User: The target is the Imm33-like domain-containing protein from Agrobacterium vitis: MELLEDGRFCLGVSKAVRVLEEQISLCKKFDANLSPPSFEQLAVISDGLWEGDAVKGVRYPSPPHMSGWWLITDRYDGNTKSLKTVHIRHVTYQRPEITKYISLPFGFRFSSQDDEVWFDEKVALDR

The starting design is an 82-residue minibinder: QSIKEFLKLVLENFKEVFKEFGLDVSKFSPYLEGVSYYDLRKNPDKYVKSVSKEFGLSKEAQIILKRLLELMIFFYEEEFDN

Predicted structure:
């Protein structure tokens, strides 16, 4: 990979700054600390995520290898055995439109369809 | 054409955001002079640690800098994977 191709590297930097700005802005709106998950941390996902279905996210306190995110669609059958884990990197690549929510701290929920965000104390206290 | 020039351009355009979190763009952009994409991709934490040590960055500023570098790498690689 070459860093010296001006247009492409410049474009990638602009996207990076825009995404970071959106994440910071959303956290500020809720007086919350920016809490970015590592790209190597895992998220729990349901069926429908890769198909582009609307996403309802919830971020639970979690061990260091987990981001805390559960990213659930209406295809989720309620059986936890149907859930999978994937790296945050894959979620960011496949569903870029939800990346603005992903740096919200533990306890936060979002709905991508309604573009809604809220804090849920019961989630924040769930170990 | 160096990564310094791109970082300087981007950081200048967003300096107000970084100032709010204690990151003064003018102090660290020369520090990144000559850094290649391959070096940055191989060990981005090295550069966060070096900048943080040199300029005394707060934990919050370190988080923001690391995230910026990670996103820059991610979007650069996305361009090449397509």
């Amino acid at each position: 990979m070459e860093l010296l191709e001006d247009g492409r590297f410049c474009l990638g930097v602009s996207k990076a700054v825009r995404v970071l700005e959106e994440q910071i802005s959303l956290c500020k709106k809720f007086d919350a600390n920016l809490s970015p998950p590592s790209f190597e941390q895992l998220a729990v996902i349901s069926d429908g995520l890769w198909e582009g279905d609307a996403v309802k996210g919830v971020r639970y306190p979690s061990p260091p290898h987990m981001s805390g995110w559960w990213l659930i669609t209406d295809r989720y059958d309620g059986n936890t055995k149907s859930l999978k884990t994937v790296h945050i990197r894959h979620v960011t690549y496949q569903r870029p439109e939800i990346t603005k929510y992903i740096s919200l701290p533990f306890g936060f929920r979002f709905s991508s369809q309604d573009d809604e965000v809220w804090f849920d104390e019961k989630v924040a206290l769930d170990r | 054409q160096s990564i310094k020039e791109f970082l300087k351009l981007v950081l200048e355009n967003f300096k107000e955001v970084f100032k709010e979190f204690g990151l003064d763009v003018s102090k660290f952009s020369p520090y990144l002079e000559g850094v290649s994409y391959y070096d940055l991709r191989k060990n981005p934490d090295k550069y966060v640690k070096s900048v943080s040590k040199e300029f005394g960055l707060s934990k919050e500023a370190q988080i923001i800098l690391k995230r910026l570098l990670e996103l820059m790498i991610f979007f650069y690689e996305e361009e090449f994977d397509n």

Where do they meet?

Reply: The site covers the target's helical face from D6 to I24, loop residues between L34 and E40, and a patch around R89, T92 and Y93. The binder approaches mainly with its first and fifth helices. Every structure and binding effect here is a computer prediction, not a measurement.

User: What happens with Q to D at position 1, F to L at position 18 and E to D at position 78?

Reply: Predicted binding is essentially unchanged, so the starting design stays. Binder position 1 gives up a faint contact with target D6, position 18 leaves target L20, and the shorter D78 still reaches target Y93. The lost contacts seem dispensable.

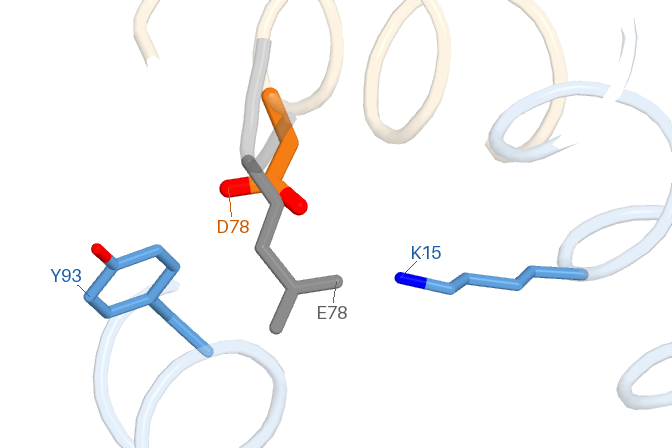
E to D at position 78 near target K15 and Y93, with the old side chain gray, the new one orange and target residues blue. These views use one predicted model apiece and draw its polar contacts as dashes; only those that persist from model to model count as bonds in the text.

User: What about V to T at position 17, F to Y at position 75 and N to Q at position 82?

Reply: This variant outperforms the start in silico and becomes the best design so far. Binder T17 adds a hydrogen bond to target E21, Y75 keeps the ring against target G12, K15, A16 and V19, and Q82 settles onto target Y93. Binder R41 also stops crowding the like-charged target R89. Any of these could contribute.

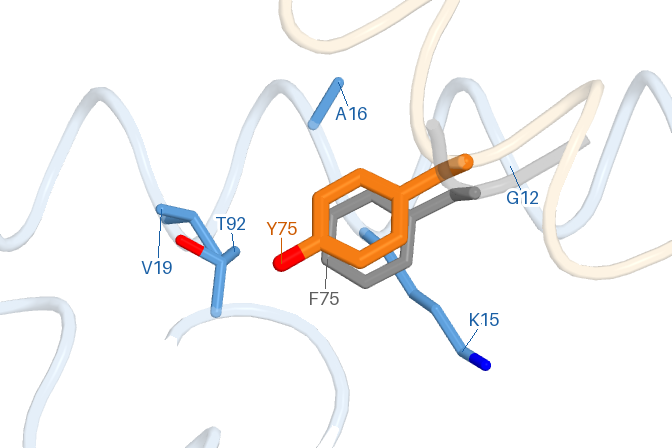
F to Y at position 75, beside target G12, K15, A16 and V19.

User: And F to Y at position 21?

Reply: It is predicted to be harmless, without a gain, and is not kept. The ring stays on target I24 and trades target E21 for packing and a hydrogen bond with K28, apparently an even exchange.

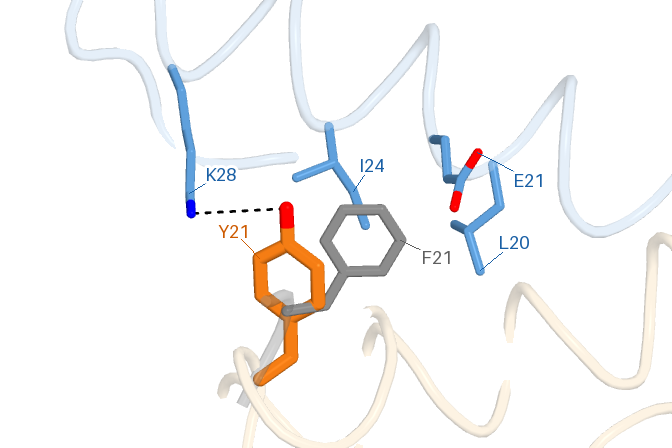
F to Y at position 21, near target E21, I24 and K28.

User: How about N to S at position 13, F to H at position 18 and Y to R at position 75?

Reply: Predicted affinity falls sharply, and the mutations are dropped. The binder cannot be placed reliably, so its new contacts are unknown. Binder Y75 covers a largely nonpolar patch beside target K15, where a positive arginine may fit poorly, but losing F18's contact with target V17 could also matter.

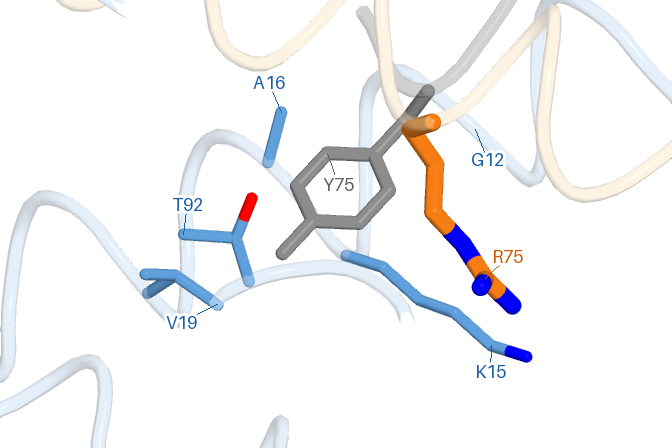
Y to R at position 75, with target G12, K15, A16 and V19.

User: What does N to E at position 13 do?

Reply: Predicted binding stays about level, and N13 remains. It only grazes target L3, and the glutamate finds no lasting partner. Elsewhere, binder M72 gains target A16 while binder E78 loses its salt bridge to target K15.

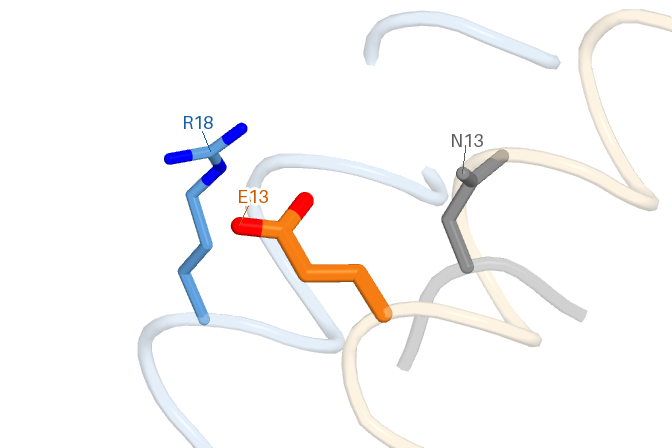
N to E at position 13 near target R18, with the old binder laid onto the new pose.

User: And F to L at position 14, Y to W at position 75 and Y to M at position 76?

Reply: The variant underperforms in silico and is set aside. Its placement is too uncertain to read contacts from. It removes the binder rings resting on target V17 and F9 and enlarges the one over target G12 and A16, so lost packing and crowding are both plausible.

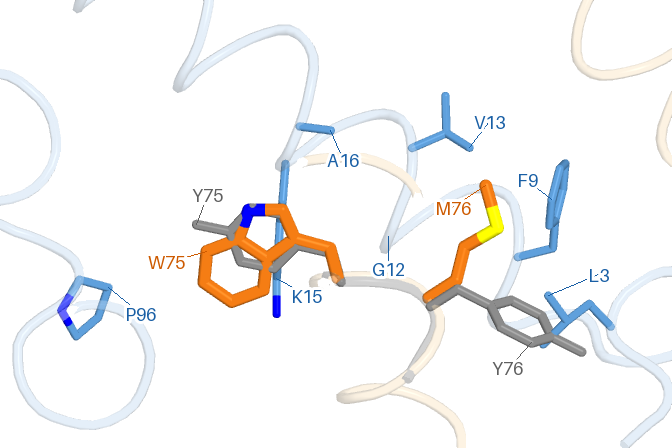
Y to W at position 75 and Y to M at position 76, around target F9, G12, K15 and A16.

User: What about F to I at position 80?

Reply: Predicted affinity hardly moves, so F80 stays. Isoleucine loses the ring's contact with target R8, which suggests that this contact adds little.

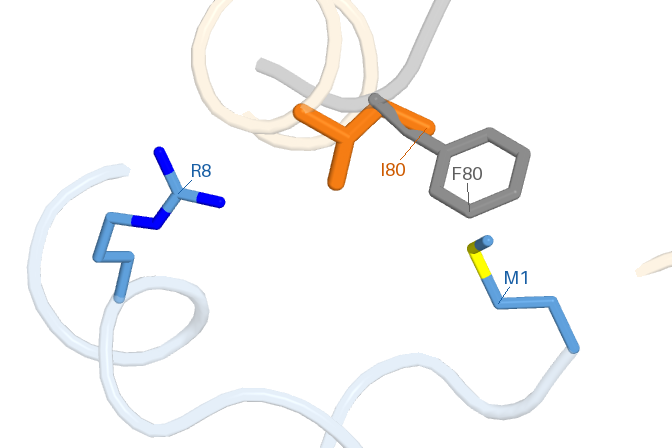
F to I at position 80, near target M1 and R8.

User: How do E to Q at position 60 and R to A at position 67 fare?

Reply: Predicted binding is improved, and both are carried forward. Binder position 60 has no stable target contact either way. A67 keeps target P36 but gives up the arginine's packing on L20 and hydrogen bond to the P37 backbone. Meanwhile binder I63 reaches target L34, and binder R41 forms a salt bridge with target E40, though it nears R89 again. A smaller side chain may let the helix settle against the loop, but neither mutation is tested alone.

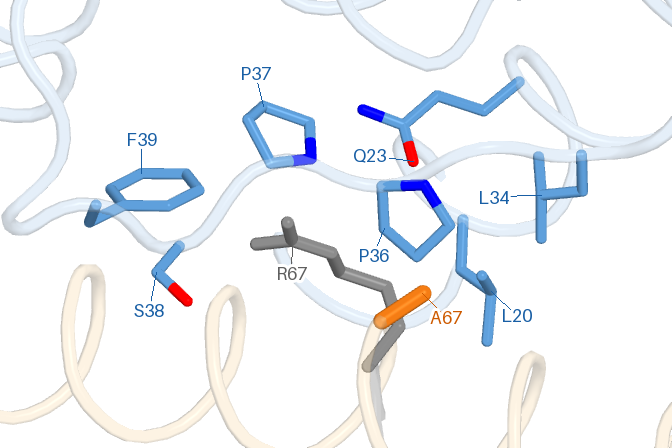
R to A at position 67, facing target L20, P36 and P37.

User: What about L to I at position 71, E to Y at position 78 and F to Y at position 80?

Reply: This is expected to be a weaker binder and is not kept. Binder I71 holds target A16 and L20 but loses V19 and F39, perhaps because it branches nearer the backbone than leucine. Y78 keeps target Y93 but forfeits the K15 salt bridge, and position 80 leaves target L3. A new hydrogen bond from binder Q82 to target Y93 apparently does not compensate.

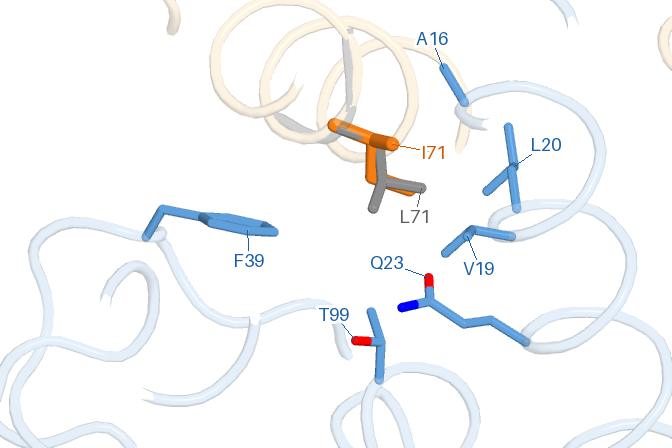
L to I at position 71, among target A16, V19, L20 and F39.

User: And E to R at position 5?

Reply: Predicted affinity rises, making this the best design so far. Binder E5 has no steady partner, whereas R5 forms a salt bridge with target D6. Swapping a negative charge for a positive one probably suits this acidic neighbor. Binder F21 and F80 also pick up target E21 and F9, respectively.

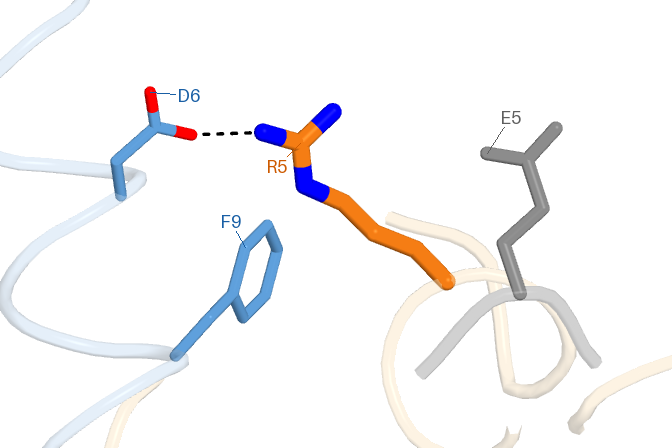
E to R at position 5, beside target D6 and F9.

User: What happens with F to M at position 18, L to F at position 71 and E to F at position 79?

Reply: The combination is predicted to be very harmful and is discarded. Binder F71 leaves target A16 and L20 for Q23 and F39, keeping V19, which suggests the ring does not fit leucine's place. F79 lies on target R8, L11, G12 and K15 but loses the salt bridges to R8 and K15 and a backbone hydrogen bond to R8. M18 loses only faint contacts. The individual effects cannot be separated.

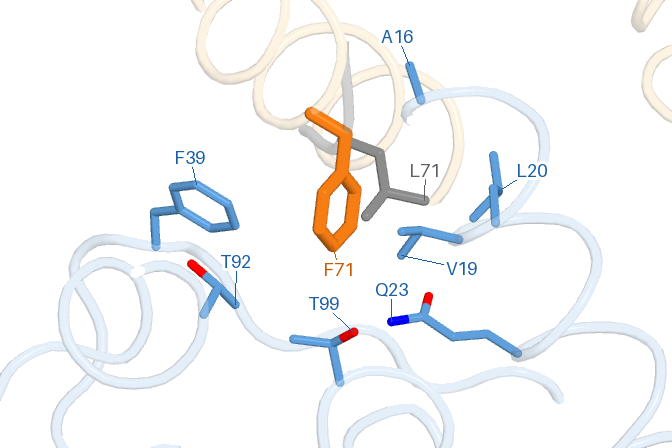
L to F at position 71, with target A16, V19, L20, Q23 and F39.

User: How about L to K at position 9?

Reply: Predicted binding is reduced, so L9 stays. The leucine brushes target F9 and V13, while the lysine turns to target L4 and forms a salt bridge with target E5. Binder T17 and F21 lose their packing on target E21, and binder E79 loses its bridge to target K15. The new charge pair may come at the expense of these contacts.

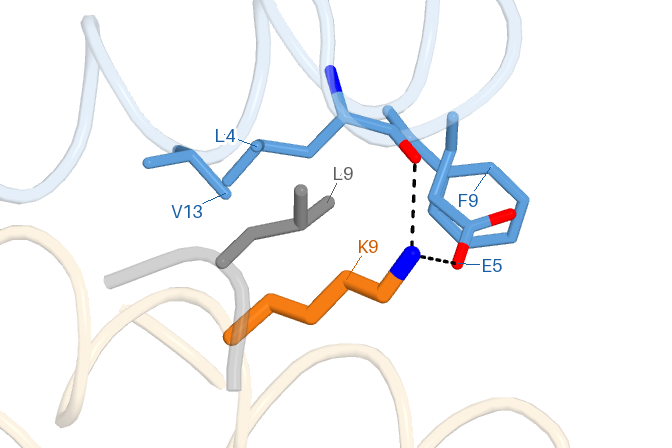
L to K at position 9, near target L4, E5, F9 and V13.

User: And F to L at position 28?

Reply: It underperforms in silico and is left behind. Neither residue, in the binder's second helix, has a steady target contact, so the effect is presumably indirect. The pose shifts, with binder F14 leaving target V13 and binder F21 leaving target E21 as other contacts form. The ring may help support the binder's fold.

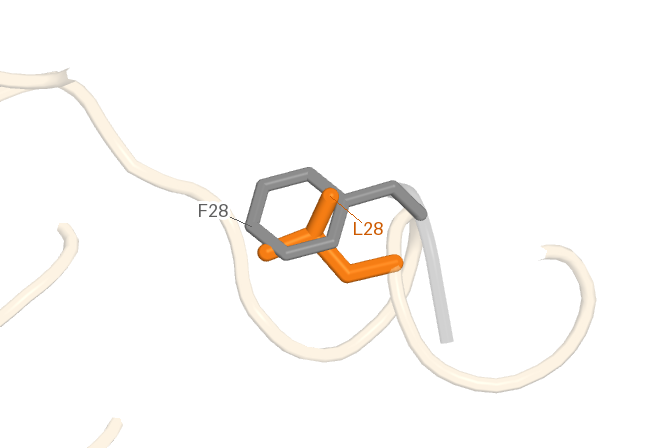
F to L at position 28, with the old binder laid onto the new pose and no target residue close enough to draw.

User: What does I to V at position 64 do?

Reply: Predicted affinity falls, and I64 is retained. Isoleucine rests on target I24, whereas the shorter valine only skims target L20 and L34. Binder K66 also loses target P36 and its hydrogen bond to S38. The extra carbon probably helps seat this end of the helix.

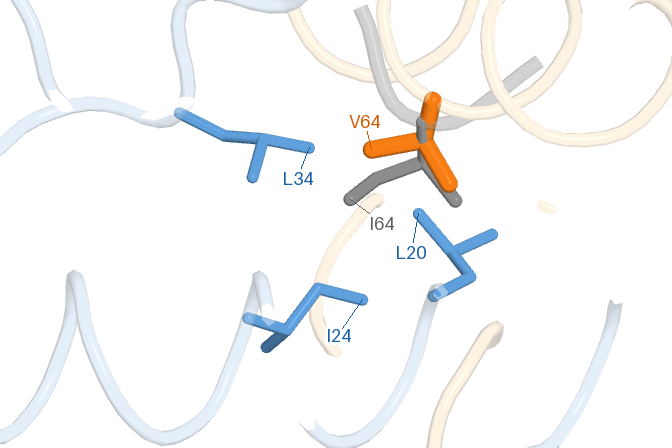
I to V at position 64, near target L20, I24 and L34.

User: What about Q to D at position 1, M to A at position 72 and E to L at position 79?

Reply: This is expected to be a stronger binder, and all three mutations are kept. Binder position 1 stays clear of the target, and position 72 still just grazes target A16. L79 gives up the salt bridges but keeps the backbone hydrogen bond to target R8 and packs against R8 and F9. Binder L9 gains target V13, while F14 moves from target V13 to L20 and E21. Better nonpolar packing may explain it, though no single mutation can be credited.

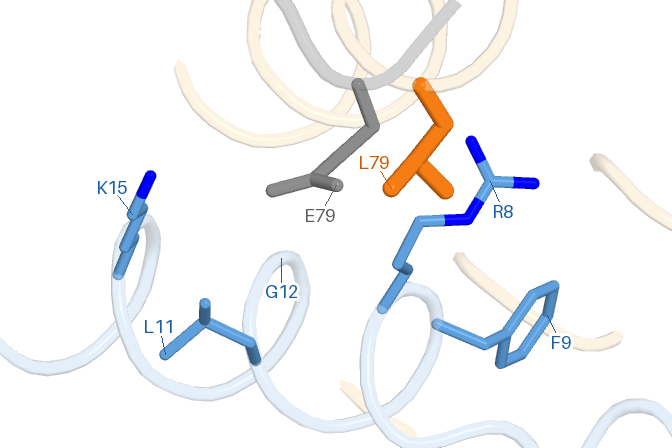
E to L at position 79, with target R8, F9, G12 and K15.

User: And L to K at position 9 on this background?

Reply: Here predicted binding is improved, and the lysine is kept. It leaves target L4 but, like the leucine, lies along target F9 and V13, with no bridge to target E5. Binder N13, I63 and K66 gain target V17, L34 and P36, respectively, although binder T17 loses its hydrogen bond to target E21 and binder E20 its bridge to target K28. The opposite outcome earlier suggests that lysine's value depends on where the surrounding residues let it lie.

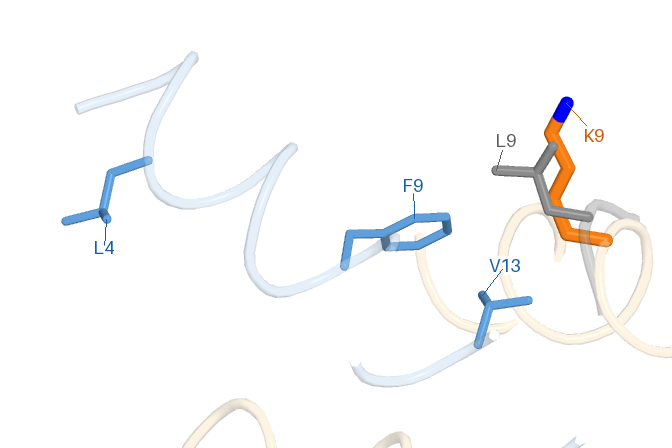
L to K at position 9, beside target L4, F9 and V13.

User: Which design comes out best overall?

Reply: That last variant, which far outperforms the start in silico and has a confidently modelled interface: DSIKRFLKKVLENFKETFKEFGLDVSKFSPYLEGVSYYDLRKNPDKYVKSVSKEFGLSKQAQIILKALLELAIFYYEELFDQ

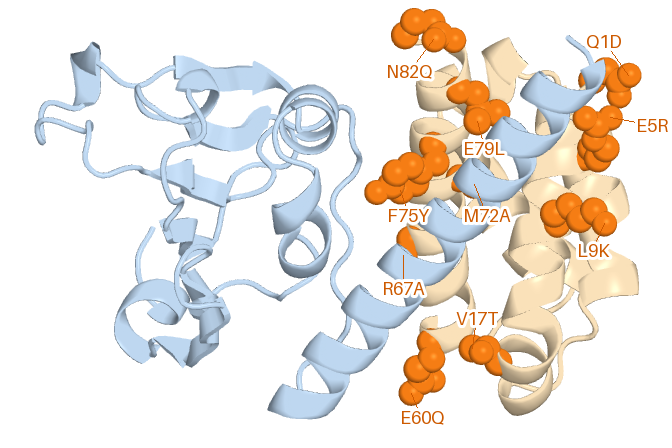
The whole final complex, with the target pale blue, the binder pale orange and side chains that differ from the start as orange spheres.

User: So what does this target want from a binder?

Reply: The predictions favor nonpolar packing along the target's helical face, with polar contacts around it. In the binder's fifth helix, L68 and L71 cover target L20, Y75 lies over K15, A16 and V19, F74 meets F39, T92 and Y93, and L79 rests on R8 and F9. Binder I63, K66, a small A67 and E70 line the target loop, and E78 pairs with target K15. In the first helix, binder F6, V10 and F14 cover the target from F9 to E21. Arginine is favored at binder position 5, near target D6 and F9, although its salt bridge is absent from the final model. Lysine at position 9 is favored only in the background where it packs on target F9 and V13.

The predictions argue against shortening binder I64 or replacing F28 with leucine, even though neither packs on the target in the final model. Isoleucine or phenylalanine at position 71 and arginine or tryptophan at position 75 also look unfavorable, but those appear only alongside other mutations.